# A minibinder against an alphaproteobacterial cyclase/dehydrase

The binder covers a patch of an alphaproteobacterial cyclase/dehydrase where a loop and strand lie beside a helix. The patch offers exposed phenylalanines and leucines, interspersed with arginines and small polar residues. All structures and binding outcomes described here are computed predictions, not experimental measurements.

Target sequence: MFRYAVHRPLPFAVEDVFDLVADVERYPEFVPGWISARVVARSENAYGTDQTVRMRFLRQNFRTLTTLMPYEAIDVTASQPPFRRLTILWRFRRQENGSFVSLEFLCEMRSRTLQALLNRFGPEDVEAMISAFEHRAREILPRRA

Starting binder, 73 residues: GYTQEQLNAFLRAVLLDEPVDEETRDNMTEFFGFNAVEFIKTPEDKRDFAEVLAAEFAGDPEVQAIIAEARRR

Structure prediction before any mutation:
């Protein structure tokens, strides 16, 4: 089991950061290794996403289910190969001058070797991912005064 | 399953770019859970994979020898 959590206080409104994270079709523009993303099967508070992601030398196509709790939480899950179980938990809290964003990445791979790769390199990749969101936010979002 | 000879030949194909027969490639691809021969191309990818192999196969001196050979390049 790979488990890694990161946190960022950000000077941006919770609603804006939430909307940035929820807009998965934009990830290829700024998230390292995200090659493509297409939303499928949309409903009010959930959607599927077909995506292609490169992590190190691994290029994987997979579908995730995203569940939204507007302005509070985004849960992303998958259980198809290469994953036994993928769970990504985004949490958003208001702060006086912005927001506090938390990301927890939990992943069990079907292969021992893939699990070992994830355990070794996953922390760097999760850090790079949240840093990419922070950088994108600074480019496009208004700061909270 | 797989044999030591299959493992050695596969890792030499991935890390040292040596040829490998289709049966060995297919069997070891199933064992590793991805097509390492197809995906591991750059020197950086080979170093990252070798690092994981060194830990996973710490008790396998034939694998360690292959890794050592790859690192000398």
């Amino acid at each position: 089991m790979f488990r890694y959590a990161v946190h960022r206080p950000l000077p941006f409104a919770v609603e804006d950061v939430f909307d940035l994270v929820a807009d998965v079709e934009r990830y290829p523009e700024f998230v390292p290794g995200w090659i493509s993303a297409r939303v499928v099967a949309r409903s009010e508070n959930a959607y599927g996403t077909d995506q292609t992601v490169r992590m190190r030398f691994l290029r994987q196509n997979f579908r995730t289910l995203t569940t939204l709790m507007p302005y509070e939480a985004i849960d992303v899950t998958a259980s198809q190969p290469p994953f036994r179980r993928l769970t990504i938990l985004w949490r958003f809290r208001r702060q006086e001058n912005g927001s506090f964003v938390s990301l927890e990445f939990l992943c069990e791979m079907r292969s021992r070797t893939l699990q070992a790769l994830l355990n070794r390199f996953g922390p760097e990749d999760v850090e790079a991912m949240i840093s990419a969101f922070e950088h994108r936010a600074r480019e496009i979002l208004p700061r909270r005064a | 399953g797989y044999t030591q000879e299959q493992l050695n030949a596969f890792l030499r194909a991935v890390l040292l770019d040596e040829p490998v027969d289709e049966e060995t490639r297919d069997n070891m691809t199933e064992f590793f859970g991805f097509n390492a021969v197809e995906f591991i191309k750059t020197p950086e990818d080979k170093r990252d994979f070798a690092e994981v192999l060194a830990a996973e196969f710490a008790g396998d001196p034939e694998v360690q020898a292959i890794i050592a050979e790859a690192r000398r390049r």

On the target, one side of the site runs from loop residues R56 and F57 into strand residues L58 to Q60. The other begins at loop residue S111 and follows a helix from R112 to F121. The binder meets them with its helices 2 and 3 and the loop between. Every mutation is in the binder, and each mutant is made from and compared with the working design, the best so far.

## The binder's helices

D45W, in helix 3, makes the modelled interface deteriorate. The aspartate forms a salt bridge with target R54 and rests against target F57, whereas the mutant has no reliable placement. Lost charge pairing or the bulk of tryptophan could be responsible.

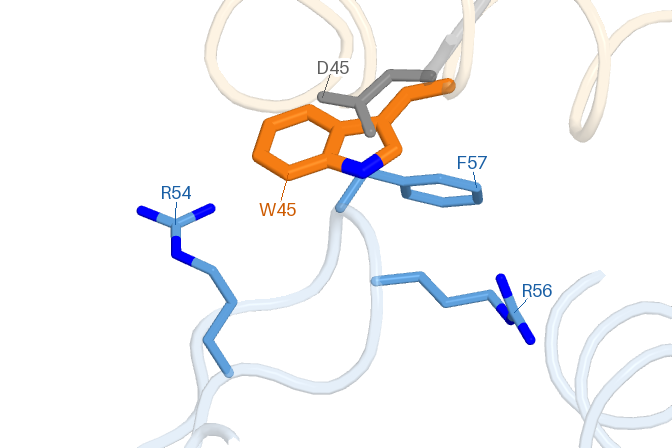
D45W near target R54, R56 and F57, with the old side chain in gray, the new one in orange and target residues in blue. Throughout, dashed lines are the polar contacts of just the one model drawn; the text follows the consensus of the predictions, so the two can differ.

F32N, in helix 2, is computed to be unfavorable. F32 lies against target T113 and makes a backbone hydrogen bond to target S111. Asparagine could in principle keep that bond, so the mutant's uncertain binding mode may reflect lost nonpolar surface.

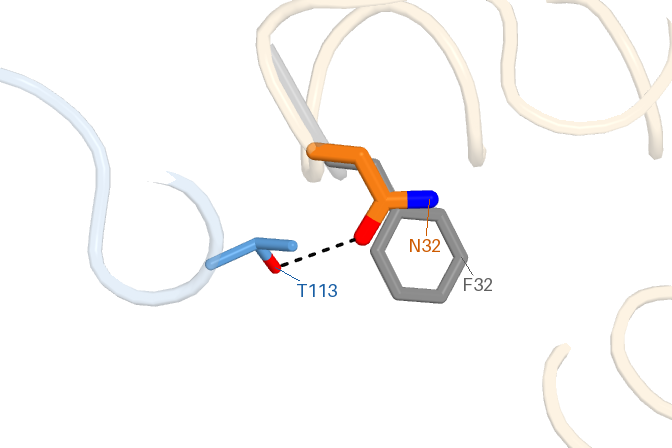
F32N beside target T113.

With E51Q, V52L and E56V together in helix 3, the modelled interface deteriorates sharply. Binder E51 pairs with target R120, V52 sits against target A116 and L117, and E56 hydrogen-bonds to target T113. The mutant removes both charges and enlarges a packed side chain. It cannot be placed with confidence, and no single change can be blamed.

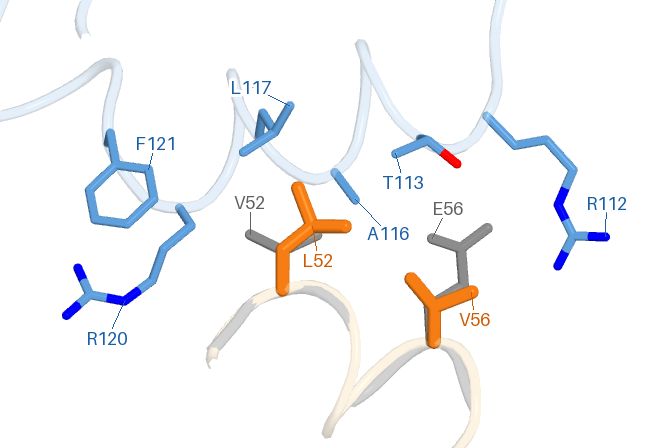
V52L and E56V laid onto the working design's pose, near target T113, A116, L117 and R120.

## The connecting loop and its flanks

G33Q, D45L and D48Y are strongly unfavorable in the computation. Binder G33, in the loop, only grazes target S111 and L114, while in helix 3 D45 pairs with target R54 and D48 touches target F121. No dependable complex emerges, perhaps because the mutant adds bulk and removes acids near the target's arginines.

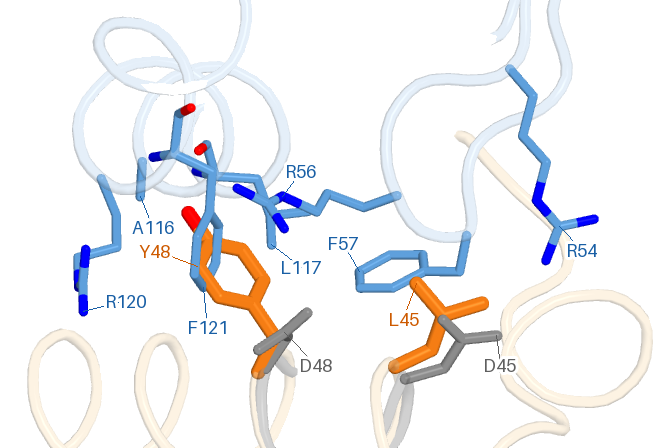
D48Y and D45L overlaid on the working design's pose, with target R54, R56, F57 and F121.

Combining I40M with E51Q makes the modelled interface deteriorate. Methionine replaces a branched loop residue lying against target F57, and glutamine cannot keep the salt bridge to target R120. Either could explain why the binder's position becomes uncertain.

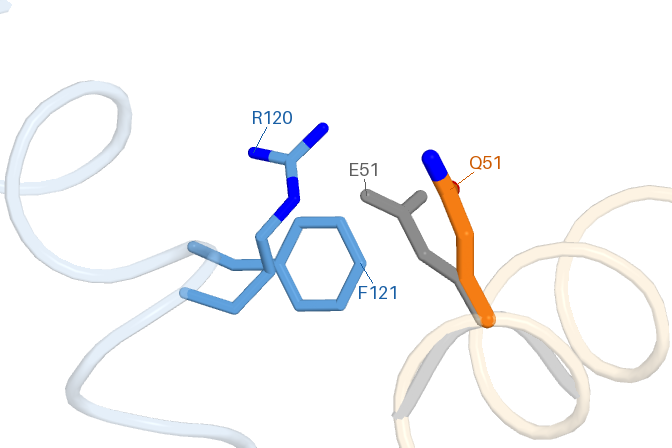
E51Q placed on the working design's pose, beside target R120 and F121.

F49I, in helix 3, leaves the modelled interface essentially unchanged. The phenylalanine contacts target F57, while isoleucine merely brushes target L117. The ring seems dispensable in this setting, but with no gain the mutation is not kept.

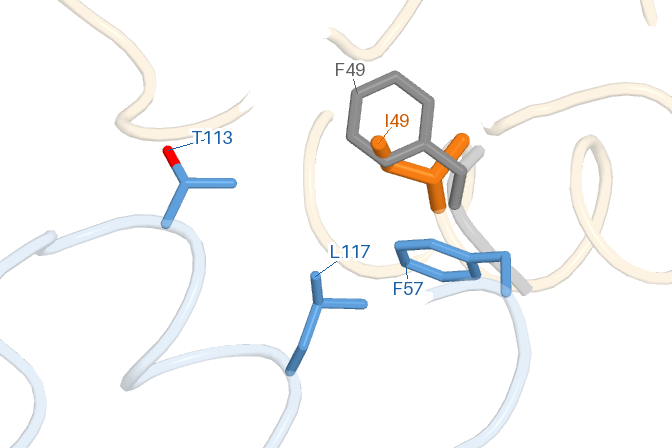
F49I among target F57, T113 and L117.

The loop pair G33P and I40R is computed to be highly unfavorable. Proline restricts the backbone where glycine skims target S111 and L114, and arginine brings positive charge to the nonpolar contact with target F57. Both are plausible reasons for the lack of a well-defined complex.

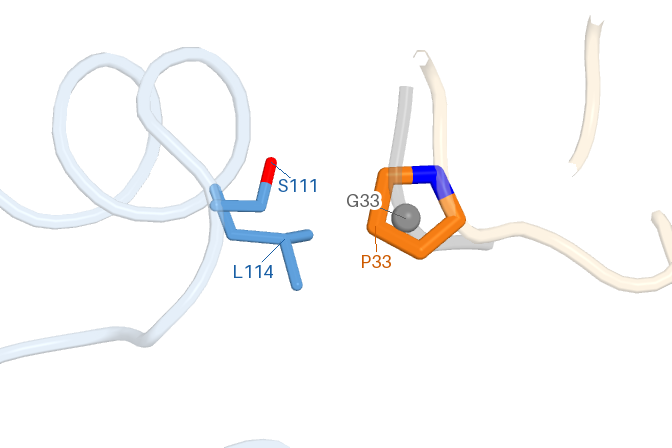
G33P superimposed on the working design's pose, near target S111 and L114.

The modelled interface deteriorates with F34V and D48E. Binder F34 reaches from the loop across target F57, L58, L114 and L117, joining the two sides of the site. Valine probably cannot span that gap, although lengthening the acid beside target F121 may also contribute to the unresolved placement.

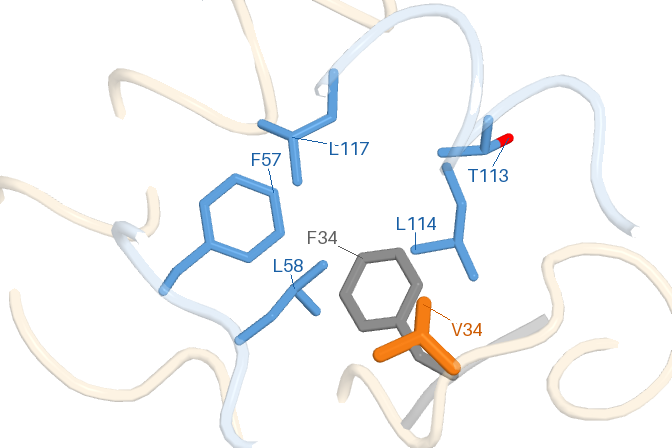
F34V facing target F57, L58, L114 and L117.

F32S with D48I brings a large deterioration in the modelled interface. Serine removes most of the side chain that covers target T113, and isoleucine replaces the acid touching target F121. The model finds no convincing arrangement, and the two effects cannot be separated. The starting binder remains the working design.

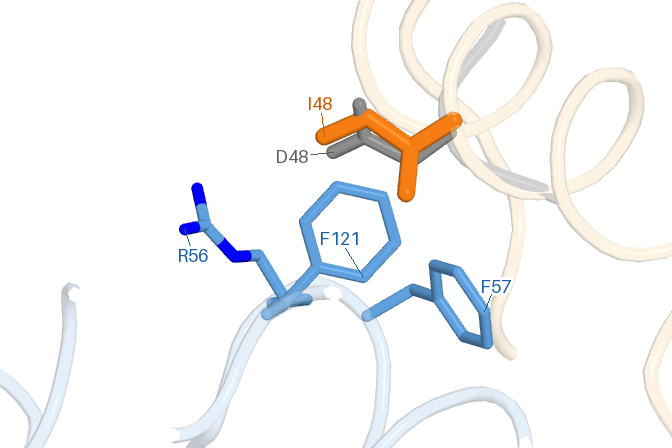
D48I laid onto the working design's pose, with target R56, F57 and F121.

## The periphery

R25Y in helix 2 and V37L in the loop together improve the modelled interface. Neither position touches the target consistently, before or after, so contacts do not explain the gain. An effect on the binder's own fold is possible. Both mutations enter the working design.

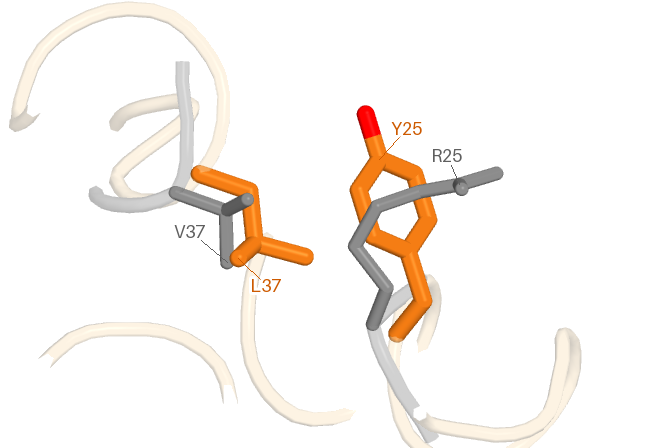
R25Y and V37L, with no target residue close enough to be drawn.

## The binder's aromatic contacts

I40L with F49K is computed to be very unfavorable. Both original side chains lie against target F57, and the mutant has no trustworthy binding mode. Lysine may suit this nonpolar cluster poorly, though the altered branching of leucine could also matter.

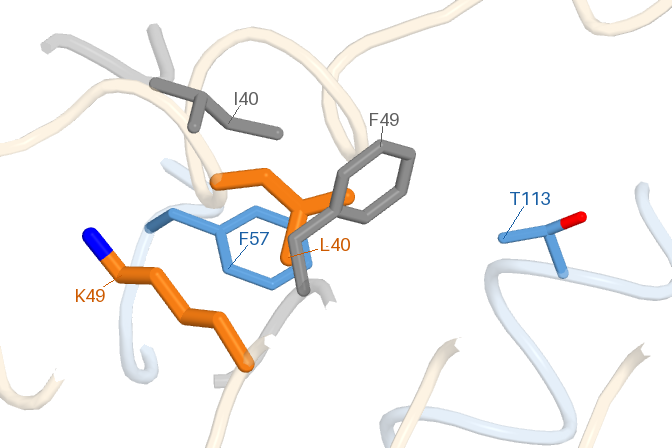
I40L and F49K overlaid on the working design's pose, near target F57 and T113.

F49I, now in the design carrying Y25 and L37, makes the modelled interface deteriorate. The ring's contact with target F57 is removed, and this time the binder's placement is doubtful. Contacts do not explain the difference from the earlier neutral result, so tolerance of isoleucine may depend on the background.

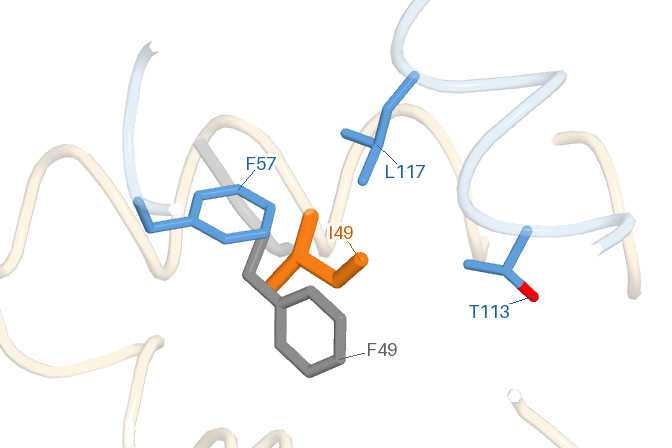
F49I beside target F57, T113 and L117.

Under F34L the modelled interface deteriorates severely. In this working design the ring nestles against target F57, L58 and L114, but the leucine mutant cannot be docked reliably. Taken with the valine mutant, this suggests that the position needs the size or flat shape of phenylalanine as well as its hydrophobicity.

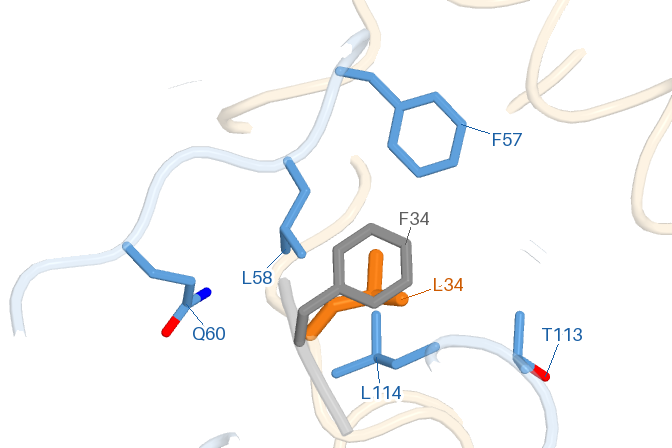
F34L placed on the working design's pose, among target F57, L58 and L114.

F32H is markedly unfavorable in the model. The original contacts with target S111 and T113 give way to an ill-defined complex, even though histidine keeps a ring. Alongside the asparagine and serine mutants, this suggests that a polar side chain fits poorly against T113. The working design keeps its phenylalanines.

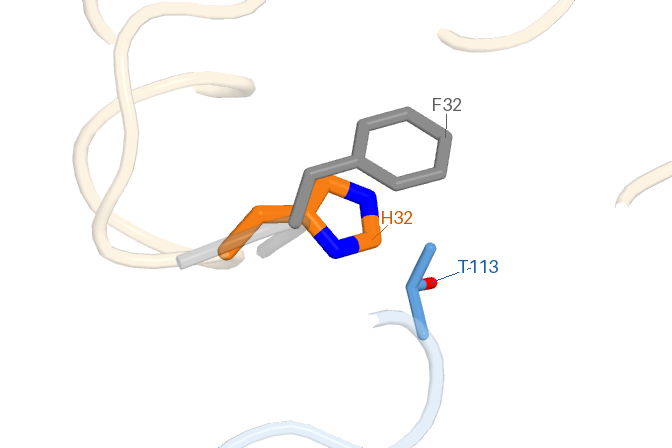
F32H next to target T113.

## The loop opposite target F57 to R59

I40V improves the modelled interface. Valine touches target F57 just as isoleucine does, so no new contact accounts for the gain. It keeps the branching close to the backbone while shedding one carbon, which may ease the fit. V40 is carried forward.

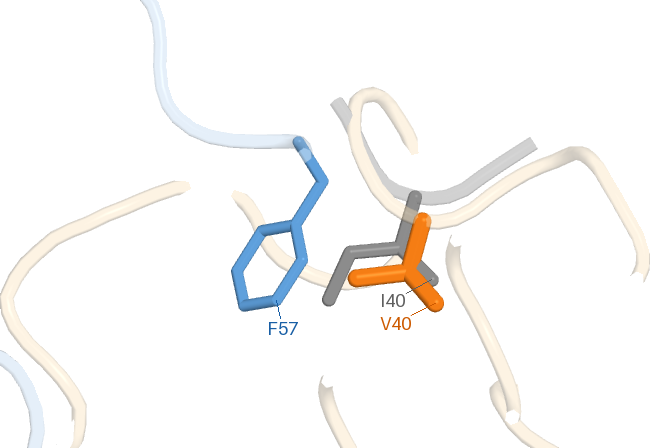
I40V against target F57.

F39Q is computed to be strongly favorable. The loop phenylalanine leans on target L58, whereas glutamine hydrogen-bonds to the backbone of target R59. An exposed strand backbone offers polar groups that a phenyl ring cannot satisfy, and this directional bond may help anchor the loop. Q39 joins the working design.

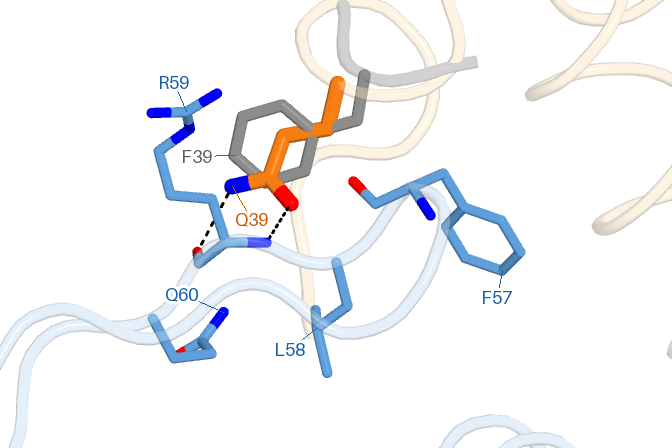
F39Q alongside target F57, L58, R59 and Q60.

## The start of the target helix

With F31D, F32V and E56R together, the modelled interface improves. In helix 2, F31 has only glancing contact with target S111 and T113, while D31 gains a backbone hydrogen bond to S111. V32 preserves both the backbone bond to S111 and the contact with T113, consistent with a need for nonpolar character rather than a ring.

In helix 3, binder R56 gives up the glutamate's hydrogen bond to target T113 and lies against target R112, bringing like charges close. Elsewhere, binder F34 regains target L117, binder F49 reaches target T113, and binder D48 turns a simple contact with target R56 into a salt bridge. All three mutations are kept, but none can be credited individually, and the new arginine may be tolerated rather than helpful.

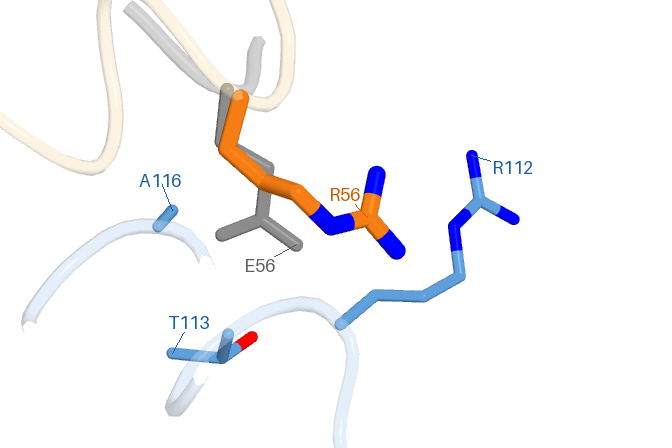
E56R near target R112, T113 and A116.

## The whole interface

The best design carries R25Y, F31D, F32V, V37L, F39Q, I40V and E56R. Its modelled interface is greatly improved over the start and is predicted with confidence.

Final binder: GYTQEQLNAFLRAVLLDEPVDEETYDNMTEDVGFNALEQVKTPEDKRDFAEVLAARFAGDPEVQAIIAEARRR

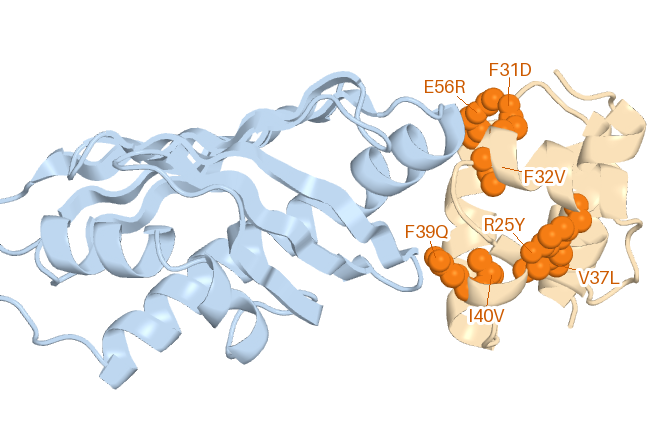
The final complex, with the target in pale blue, the binder in pale orange and side chains that differ from the start as orange spheres.

The predictions favor a nonpolar center built around target F57 and the target helix. Binder F34 bridges the two sides and is best left as phenylalanine. A compact valine suits binder position 40, phenylalanine is the safer choice at 49, and V52 covers target A116, L117, R120 and F121. Binder position 32 calls for a nonpolar side chain against target T113.

Around that center, the predictions favor polar partners. Glutamine at binder position 39 bonds to the target's R59 backbone, and positions 31 and 32 make backbone hydrogen bonds to target S111. Binder D48 and E51 pair with target R56 and R120, though neither acid is tested alone. D45 remains against target F57, but its initial salt bridge to target R54 is absent from the final model.

The computed results argue against smaller aliphatic residues at binder position 34, polar residues at 32 and tryptophan at 45. They also caution against positive charge at 40 or 49, replacing G33, and removing the acids at 48 and 51, although that evidence comes only from combined mutations.